User: Which surface of the target, the flagellar basal body rod protein FlgB from Acidobacteriota, does this nanobody cover?

Target: MFERTGLELGGFLTHLVRRQEVIASNIANADTPGYRARDISAPASFAEVLTSSFGNPVEAPDLAQRNDGNNVSIDREARLLAENTLRFNLVTQMLRGELKGLRSAIAEGKNA

Starting nanobody: EVQLVESGGGLVQAGGSLRLSCVASGILFDLFFMAWYRQPPGNERDWVATILLDLELYADSVKGRFTVSRDNAKNTLYLQMNSLEPEDTATYYCWDIINKIWGQGTLVTVSS

Structure prediction before any mutation:
């Protein structure tokens, strides 16, 4: 049975907000010479979101770079932003106890 | 790119148990938002179970018999199936809710 506290769900939302800020910074610097895209890894476990040692942003590996050293791909960042937003919406619905939103995610799987 | 590969299917007698695995590869590094579906022979794909962080949701037909879980260290989603019935015969698929990706499926046949 589900036994997570609202504190752990709130911690996961904080992680998602921090990650969204990093993605937004990457997008804002898509034309900044020498800029390197960063990301924040998912926590190793759900409980880890409450620890202060949860990873800092690090340079994203294996991205193609332009002659000025910038490796931001807007298409990649837009995809990551959309994925992060979907995670945020799902966790928010869990905090609010909303079953209808969760049922929509289930129905989407059938139609895919 | 992300790939999901199911395994653990096979032939089992009614009342028996199987554990299915779904291994994620590529750039997918978390399994917090995942589901299992199944497609009985000649029928439409049906929802089986969903895991969102620690929240587990089950179709009525499998409640109490099936358990979904994950091991993030192994990038593996599991479906433990107990007290299997002939009606559980189907190809089982894992589904990534965020990336909208299906696995290839693994066949489970339950004989009477």
């Amino acid at each position: 049975m589900f036994e997570r506290t609202g504190l752990e769900l709130g911690g996961f939302l904080t992680h998602l907000v921090r990650r969204q800020e990093v993605i937004a910074s990457n997008i804002a610097n898509a034309d900044t010479p020498g800029y390197r895209a960063r990301d924040i890894s998912a926590p190793a476990s759900f409980a880890e979101v409450l620890t202060s040692s949860f990873g800092n942003p690090v340079e994203a590996p294996d991205l193609a770079q332009r002659n000025d050293g910038n490796n931001v791909s807007i298409d990649r960042e837009a995809r990551l932003l959309a994925e992060n937003t979907l995670r945020f919406n799902l966790v928010t619905q869990m905090l609010r106890g909303e079953l209808k939103g969760l049922r929509s995610a289930i129905a989407e799987g059938k139609n895919a | 790119e992300v790939q999901l590969v199911e395994s653990g299917g096979g032939l089992v007698q009614a009342g028996g148990s199987l554990r299915l695995s779904c291994v994620a590869s590529g750039i997918l590094f978390d399994l917090f938002f995942m589901a299992w579906y199944r497609q009985p022979p000649g029928n439409e794909r049906d929802w089986v179970a969903t895991i969102l962080l620690d929240l587990e949701l089950y179709a009525d037909s499998v409640k109490g018999r099936f358990t979904v879980s994950r091991d993030n260290a192994k990038n593996t989603l599991y479906l433990q199936m107990n007290s299997l019935e002939p009606e559980d015969t189907a190809t089982y698929y894992c589904w990534d809710i965020i990336n909208k990706i299906w696995g290839q499926g693994t066949l489970v046949t339950v004989s009477s």

Reply: It covers a largely helical surface: a hydrophobic patch around F12, F46, V91 and M94, the A42 to S45 loop, the charged E83 and R87, and the tail from L102 onward. Every structure and outcome here comes from a model's prediction, not from an experiment. Edits are always in the nanobody, numbered sequentially rather than by an antibody scheme.

User: Gain, loss or no change from D30S, F32D and L53D?

Reply: A large predicted loss, with no reliable pose. In CDR1, D30 forms a salt bridge with target R87, and F32 rests against target F12, P43, S45 and F46. L53 in CDR2 fills the hydrophobic patch. Burying aspartates there is probably costly, though the lost salt bridge may matter too.

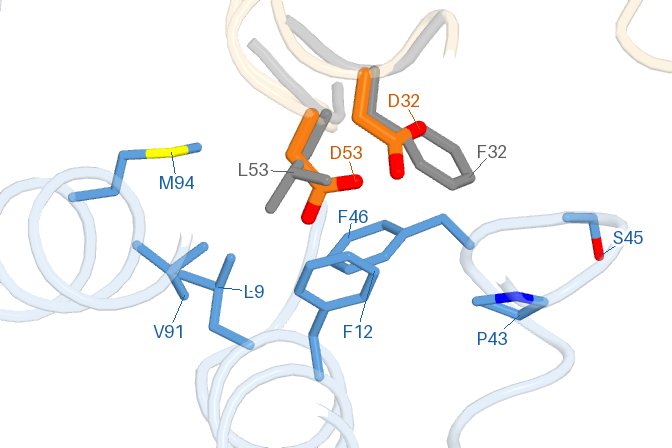
L53D and F32D overlaid on the baseline pose near target F12, F46 and M94, with old side chains gray, new ones orange and target residues blue. Throughout, dashed lines are the polar contacts of just the one model drawn; the text follows the consensus of the predictions, so the two can differ.

User: Does F33P improve recognition of the target?

Reply: No, predicted recognition worsens sharply, and the nanobody cannot be placed with confidence. F33 in CDR1 lies against target F12, R87, L90 and V91. Proline removes that broad ring and restricts the backbone, and either could explain the result.

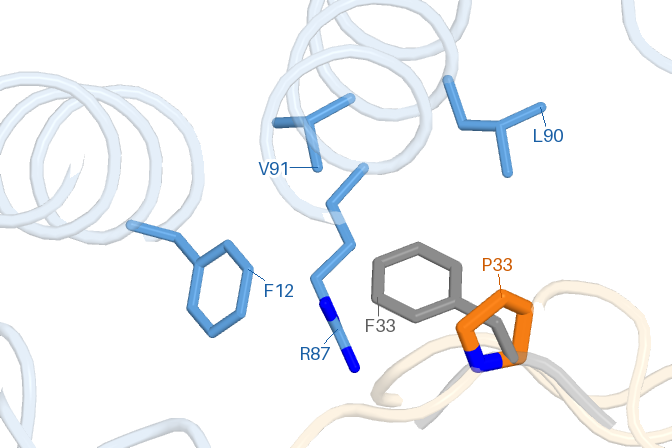
F33P overlaid on the baseline pose, with target F12, R87, L90 and V91.

User: Evaluate F33Y, L53G and D54S: better binder, worse binder or equivalent?

Reply: A far worse binder in the model, with an uncertain pose. Tyrosine brings a hydroxyl to F33's mostly nonpolar site, glycine strips away L53's side chain, and serine replaces a CDR2 aspartate beside target F46. Lost hydrophobic packing is a plausible cause, but no edit is isolated.

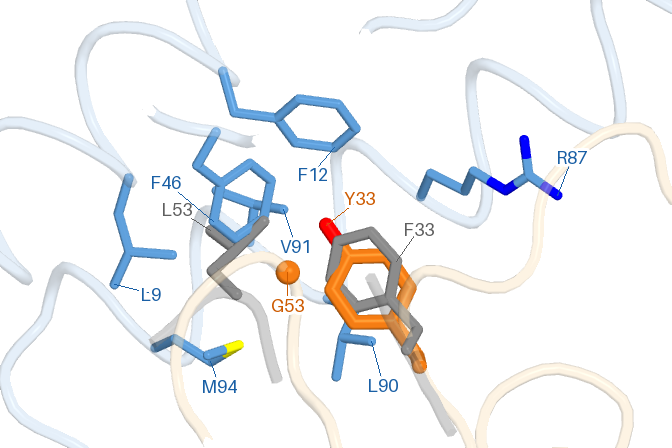
F33Y and L53G near target F12, F46, L90 and V91.

User: Is the variant with L53F, L57Y and W95R predicted to improve on the baseline?

Reply: No, it is a long step backward, and no dependable pose emerges. In the baseline, L57 in CDR2 only grazes target I106, while W95 in CDR3 meets target G109 and A112. Phenylalanine may fit L53's site poorly, though the other edits cloud that inference.

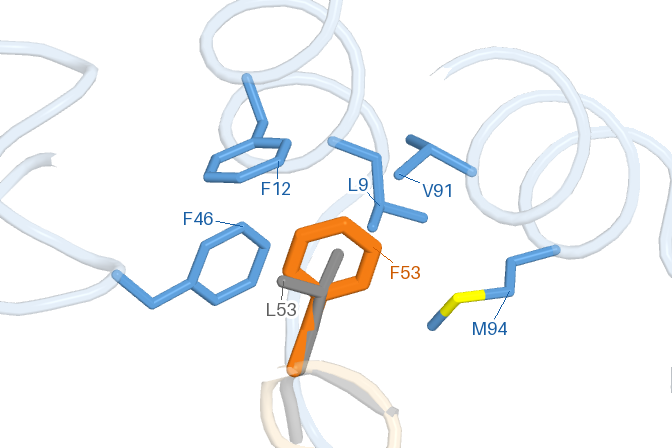
L53F overlaid on the baseline pose, with target F12, F46, V91 and M94.

User: Could N99S weaken the interaction?

Reply: Unlikely; it is predicted to strengthen it, and this variant becomes the baseline. Both asparagine and serine at this CDR3 position just brush target E83, so local contacts don't explain the gain. Elsewhere, framework R45 gains a hydrogen bond to the backbone of target A112, and W95 reaches target E108, suggesting an indirect effect.

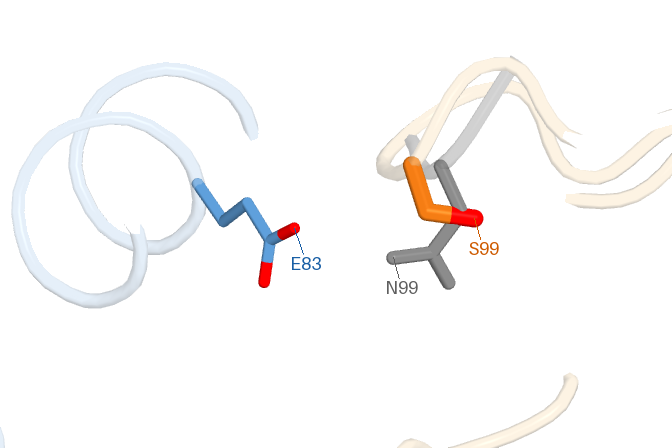
N99S beside target E83.

User: Compare the variant carrying L52Y, L53F, L55P and I98V with the baseline: which binds more tightly?

Reply: The baseline, by a wide predicted margin; the variant finds no trustworthy pose. The CDR2 leucines 52, 53 and 55 all touch target M94, and I98 in CDR3 sits against target E83, L86 and R87. Added rings and a proline could distort that leucine cluster, while valine shortens the reach of CDR3.

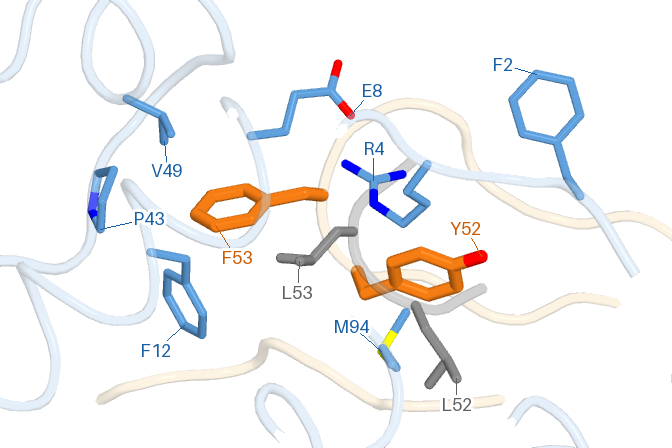
L53F and L52Y, with target residues including E8, F12 and M94.

User: Gain, loss or no change from L53A, I98V and S99R?

Reply: A predicted loss. A53 keeps target F46 but loses F12 and M94, V98 loses target L86, and R99 puts a positive charge near target R87. The contacts that arrived with N99S also vanish, despite new packing by F32 and T50. Thinner hydrophobic contact and repulsion are both possible causes.

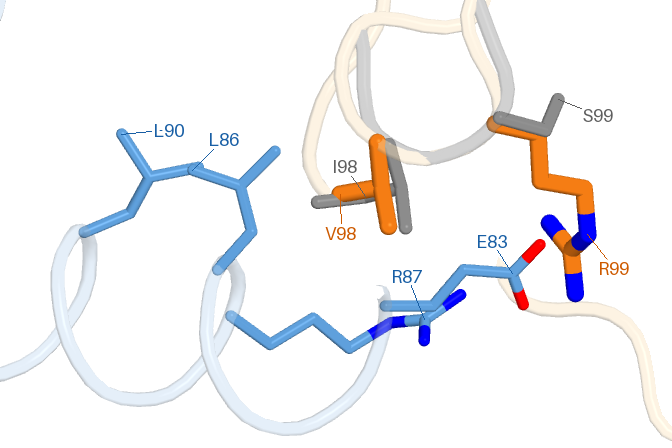
I98V and S99R near target E83, L86 and R87.

User: Do F32Y, D54S and L57Y improve recognition?

Reply: Yes, predicted recognition improves, and all three enter the baseline. Y32 keeps target F12, trades S45 and F46 for A42, and hydrogen bonds to the target's P43 backbone. S54 hydrogen bonds to target E8, which an aspartate would tend to repel. Y57 settles against target L102, which leucine only skimmed; T50 also gains that contact as L52 loses it. D54S and L57Y each appeared in a losing variant, so their companions there probably did the damage.

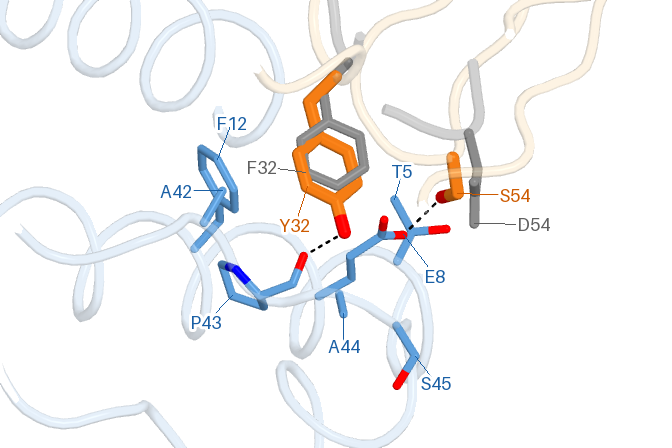
F32Y and D54S near target E8, F12, A42 and P43.

User: Evaluate F29N, W95R, S99R and K100R: better, worse or equivalent?

Reply: A better binder by prediction, and the new baseline. N29 in CDR1 touches target A44, where phenylalanine had no consistent contact. In CDR3, R95 keeps target G109 but loses E108, and R100 preserves lysine's salt bridge to E108. R99 again sits near target R87, so that like charge is tolerable here. These modest shifts don't reveal which edit helps.

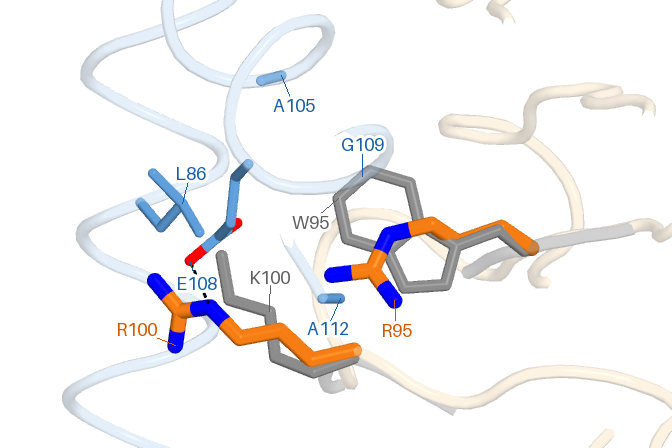
W95R and K100R near target E108, G109 and A112.

User: Is Y57L predicted to be an improvement on the baseline?

Reply: No, a step backward. Leucine still contacts target L102, and L52 even regains it, so the contacts alone don't account for the drop. This lone reversal does support tyrosine at 57, perhaps because its broad ring covers the target's leucine better.

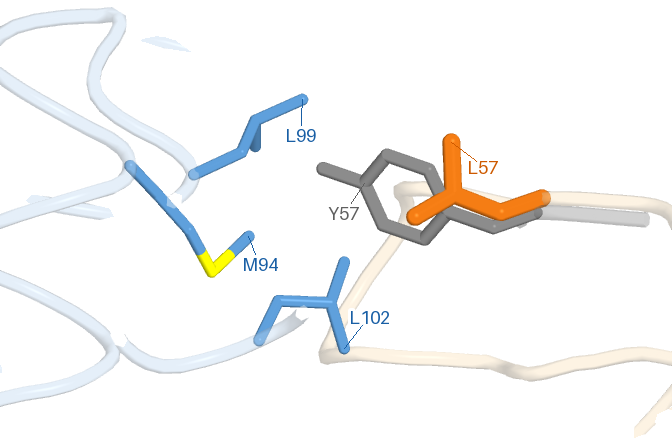
Y57L near target M94, L99 and L102.

User: Could R100N weaken the interaction?

Reply: Yes, it is predicted to weaken it. Arginine lies along target E108 and forms a salt bridge with it, whereas the short, neutral asparagine holds no lasting contact. Framework Y37 also loses its hydrogen bond to the target's A105 backbone and its contact with K110, and T50 leaves target L102. The charge pair seems to steady the hold on the tail.

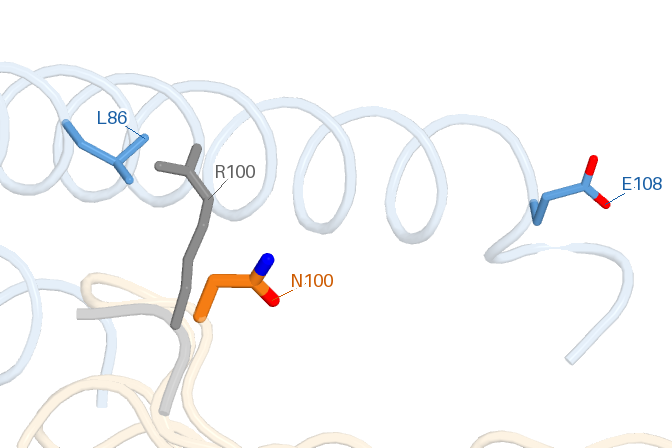
R100N with target L86 and E108.

User: Which binds more tightly, the Y32V variant or the baseline?

Reply: The baseline is predicted to, by far; the variant's placement becomes uncertain. Y32 spans target F12, A42, P43 and F46 and hydrogen bonds to the P43 backbone. Valine is hydrophobic but short. Since phenylalanine also supports a pose, the loss of the ring probably matters beyond the hydrogen bond.

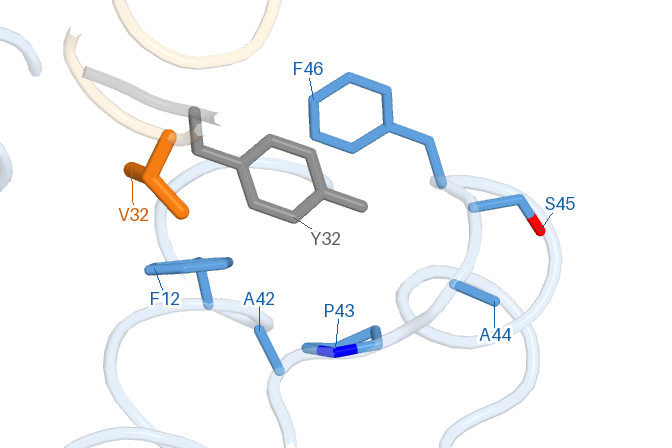
Y32V overlaid on the baseline pose, with target F12, A42, P43 and F46.

User: Gain, loss or no change from Y32V, T50M, L53D and I98A?

Reply: A large predicted loss, without a credible pose. Y32V is enough for that alone, so little can be learned about the rest. They enlarge T50 in CDR2 beside target L102, put a charge in the hydrophobic patch, and trim I98 beside target L86.

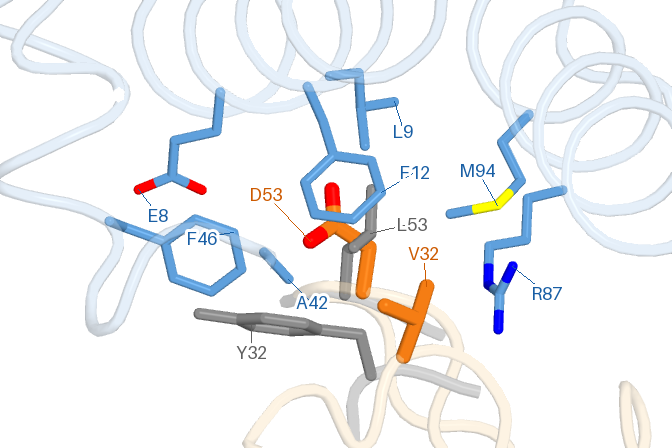
Y32V and L53D overlaid on the baseline pose near target F12, F46 and M94.

User: Do L52T, L55I and I98L improve recognition?

Reply: No, predicted recognition is much worse, and the pose shifts. T52 leaves target M94 to hydrogen bond with E8, and I55 trades target T5 and M94 for R4. L98 moves from target E83, L86 and R87 to F12, L90, V91 and M94. Meanwhile N29 loses target A44, and Y32 loses its packing against P43 and F46. Even mild swaps, taken together, can apparently unseat the interface, and new contacts need not compensate.

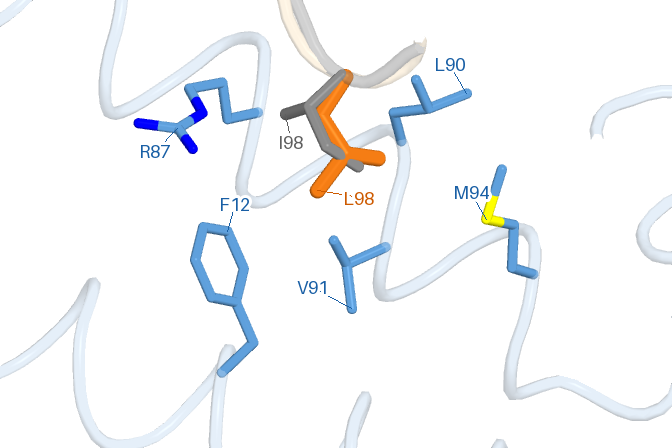
I98L with the baseline binder overlaid on the new pose, near target F12, L90, V91 and M94.

User: Evaluate L53F, S54G, L55F and Y57K: better, worse or equivalent?

Reply: A far worse binder, as modelled. F53 keeps target L9, F12 and F46 and adds E8, but loses V91 and M94. G54 gives up the hydrogen bond to target E8 and hardly reaches F46. F55 and K57 keep their predecessors' partners, while framework N72 loses its hydrogen bond to the target's A44 backbone. Every variant with L53F fares badly, suggesting a shape mismatch, though it never appears alone.

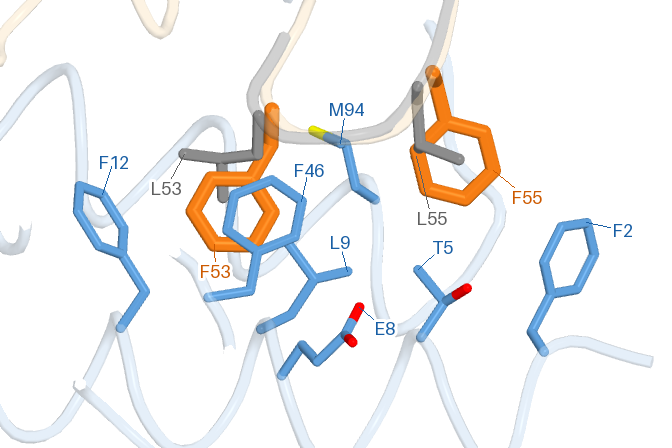
L53F and L55F near target T5, L9, F12, F46 and M94.

User: Is the variant with N29A, Y32N, L55G and I98L predicted to improve on the baseline?

Reply: No, it falls far behind, with no convincing pose. The edits shrink the residue beside target A44, remove the ring at 32, delete the side chain touching target T5 and M94, and reshape I98. Given Y32V, the missing ring is a likely contributor.

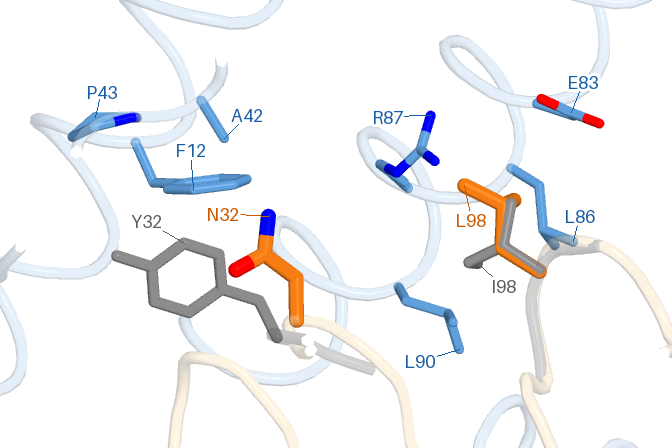
Y32N and I98L overlaid on the baseline pose near target F12, P43, L86 and R87.

User: Could Y32L, F33Y, L53I and R100K weaken the interaction?

Reply: Yes, the prediction is much weaker, and the pose is unresolved. Lysine at 100 pairs with target E108 in earlier baselines, so suspicion falls mainly on the others. They remove a ring, add a hydroxyl and move a branch point, all around target F12.

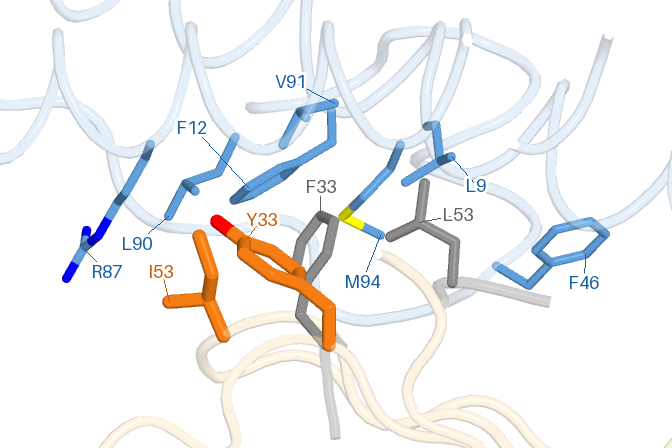
F33Y and L53I near target F12, F46, V91 and M94.

User: Which design is best overall, and what does this target want from a binder?

Reply: The best carries F29N, F32Y, D54S, L57Y, W95R, N99R and K100R. It is predicted to be far better than the start, with a confidently modelled interface.

Final nanobody: EVQLVESGGGLVQAGGSLRLSCVASGILNDLYFMAWYRQPPGNERDWVATILLSLEYYADSVKGRFTVSRDNAKNTLYLQMNSLEPEDTATYYCRDIIRRIWGQGTLVTVSS

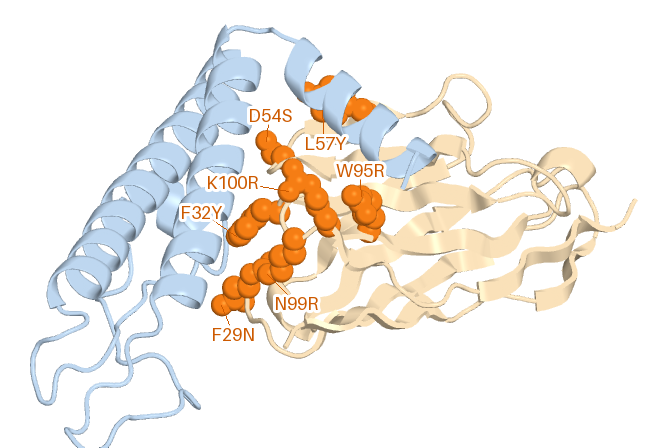
The whole final complex, target pale blue and binder pale orange, with side chains that differ from the start as orange spheres.

The predictions favor a closely fitted hydrophobic core: an aromatic at 32 against target F12 and the loop, phenylalanine at 33, and leucines at 52, 53 and 55 around target M94. Around it they favor tyrosine at 57 over target L102 and a long, positive side chain at 100 for target E108. The best design also has S54 for target E8, D30 for R87, I98 against L86, and framework Y37, R45, W47 and W102 along the tail.

Single edits argue against valine at 32, proline at 33, leucine at 57 and asparagine at 100. Combined edits also discourage charges, smaller side chains or new shapes at 53, and changes to I98, though those positions are never varied alone.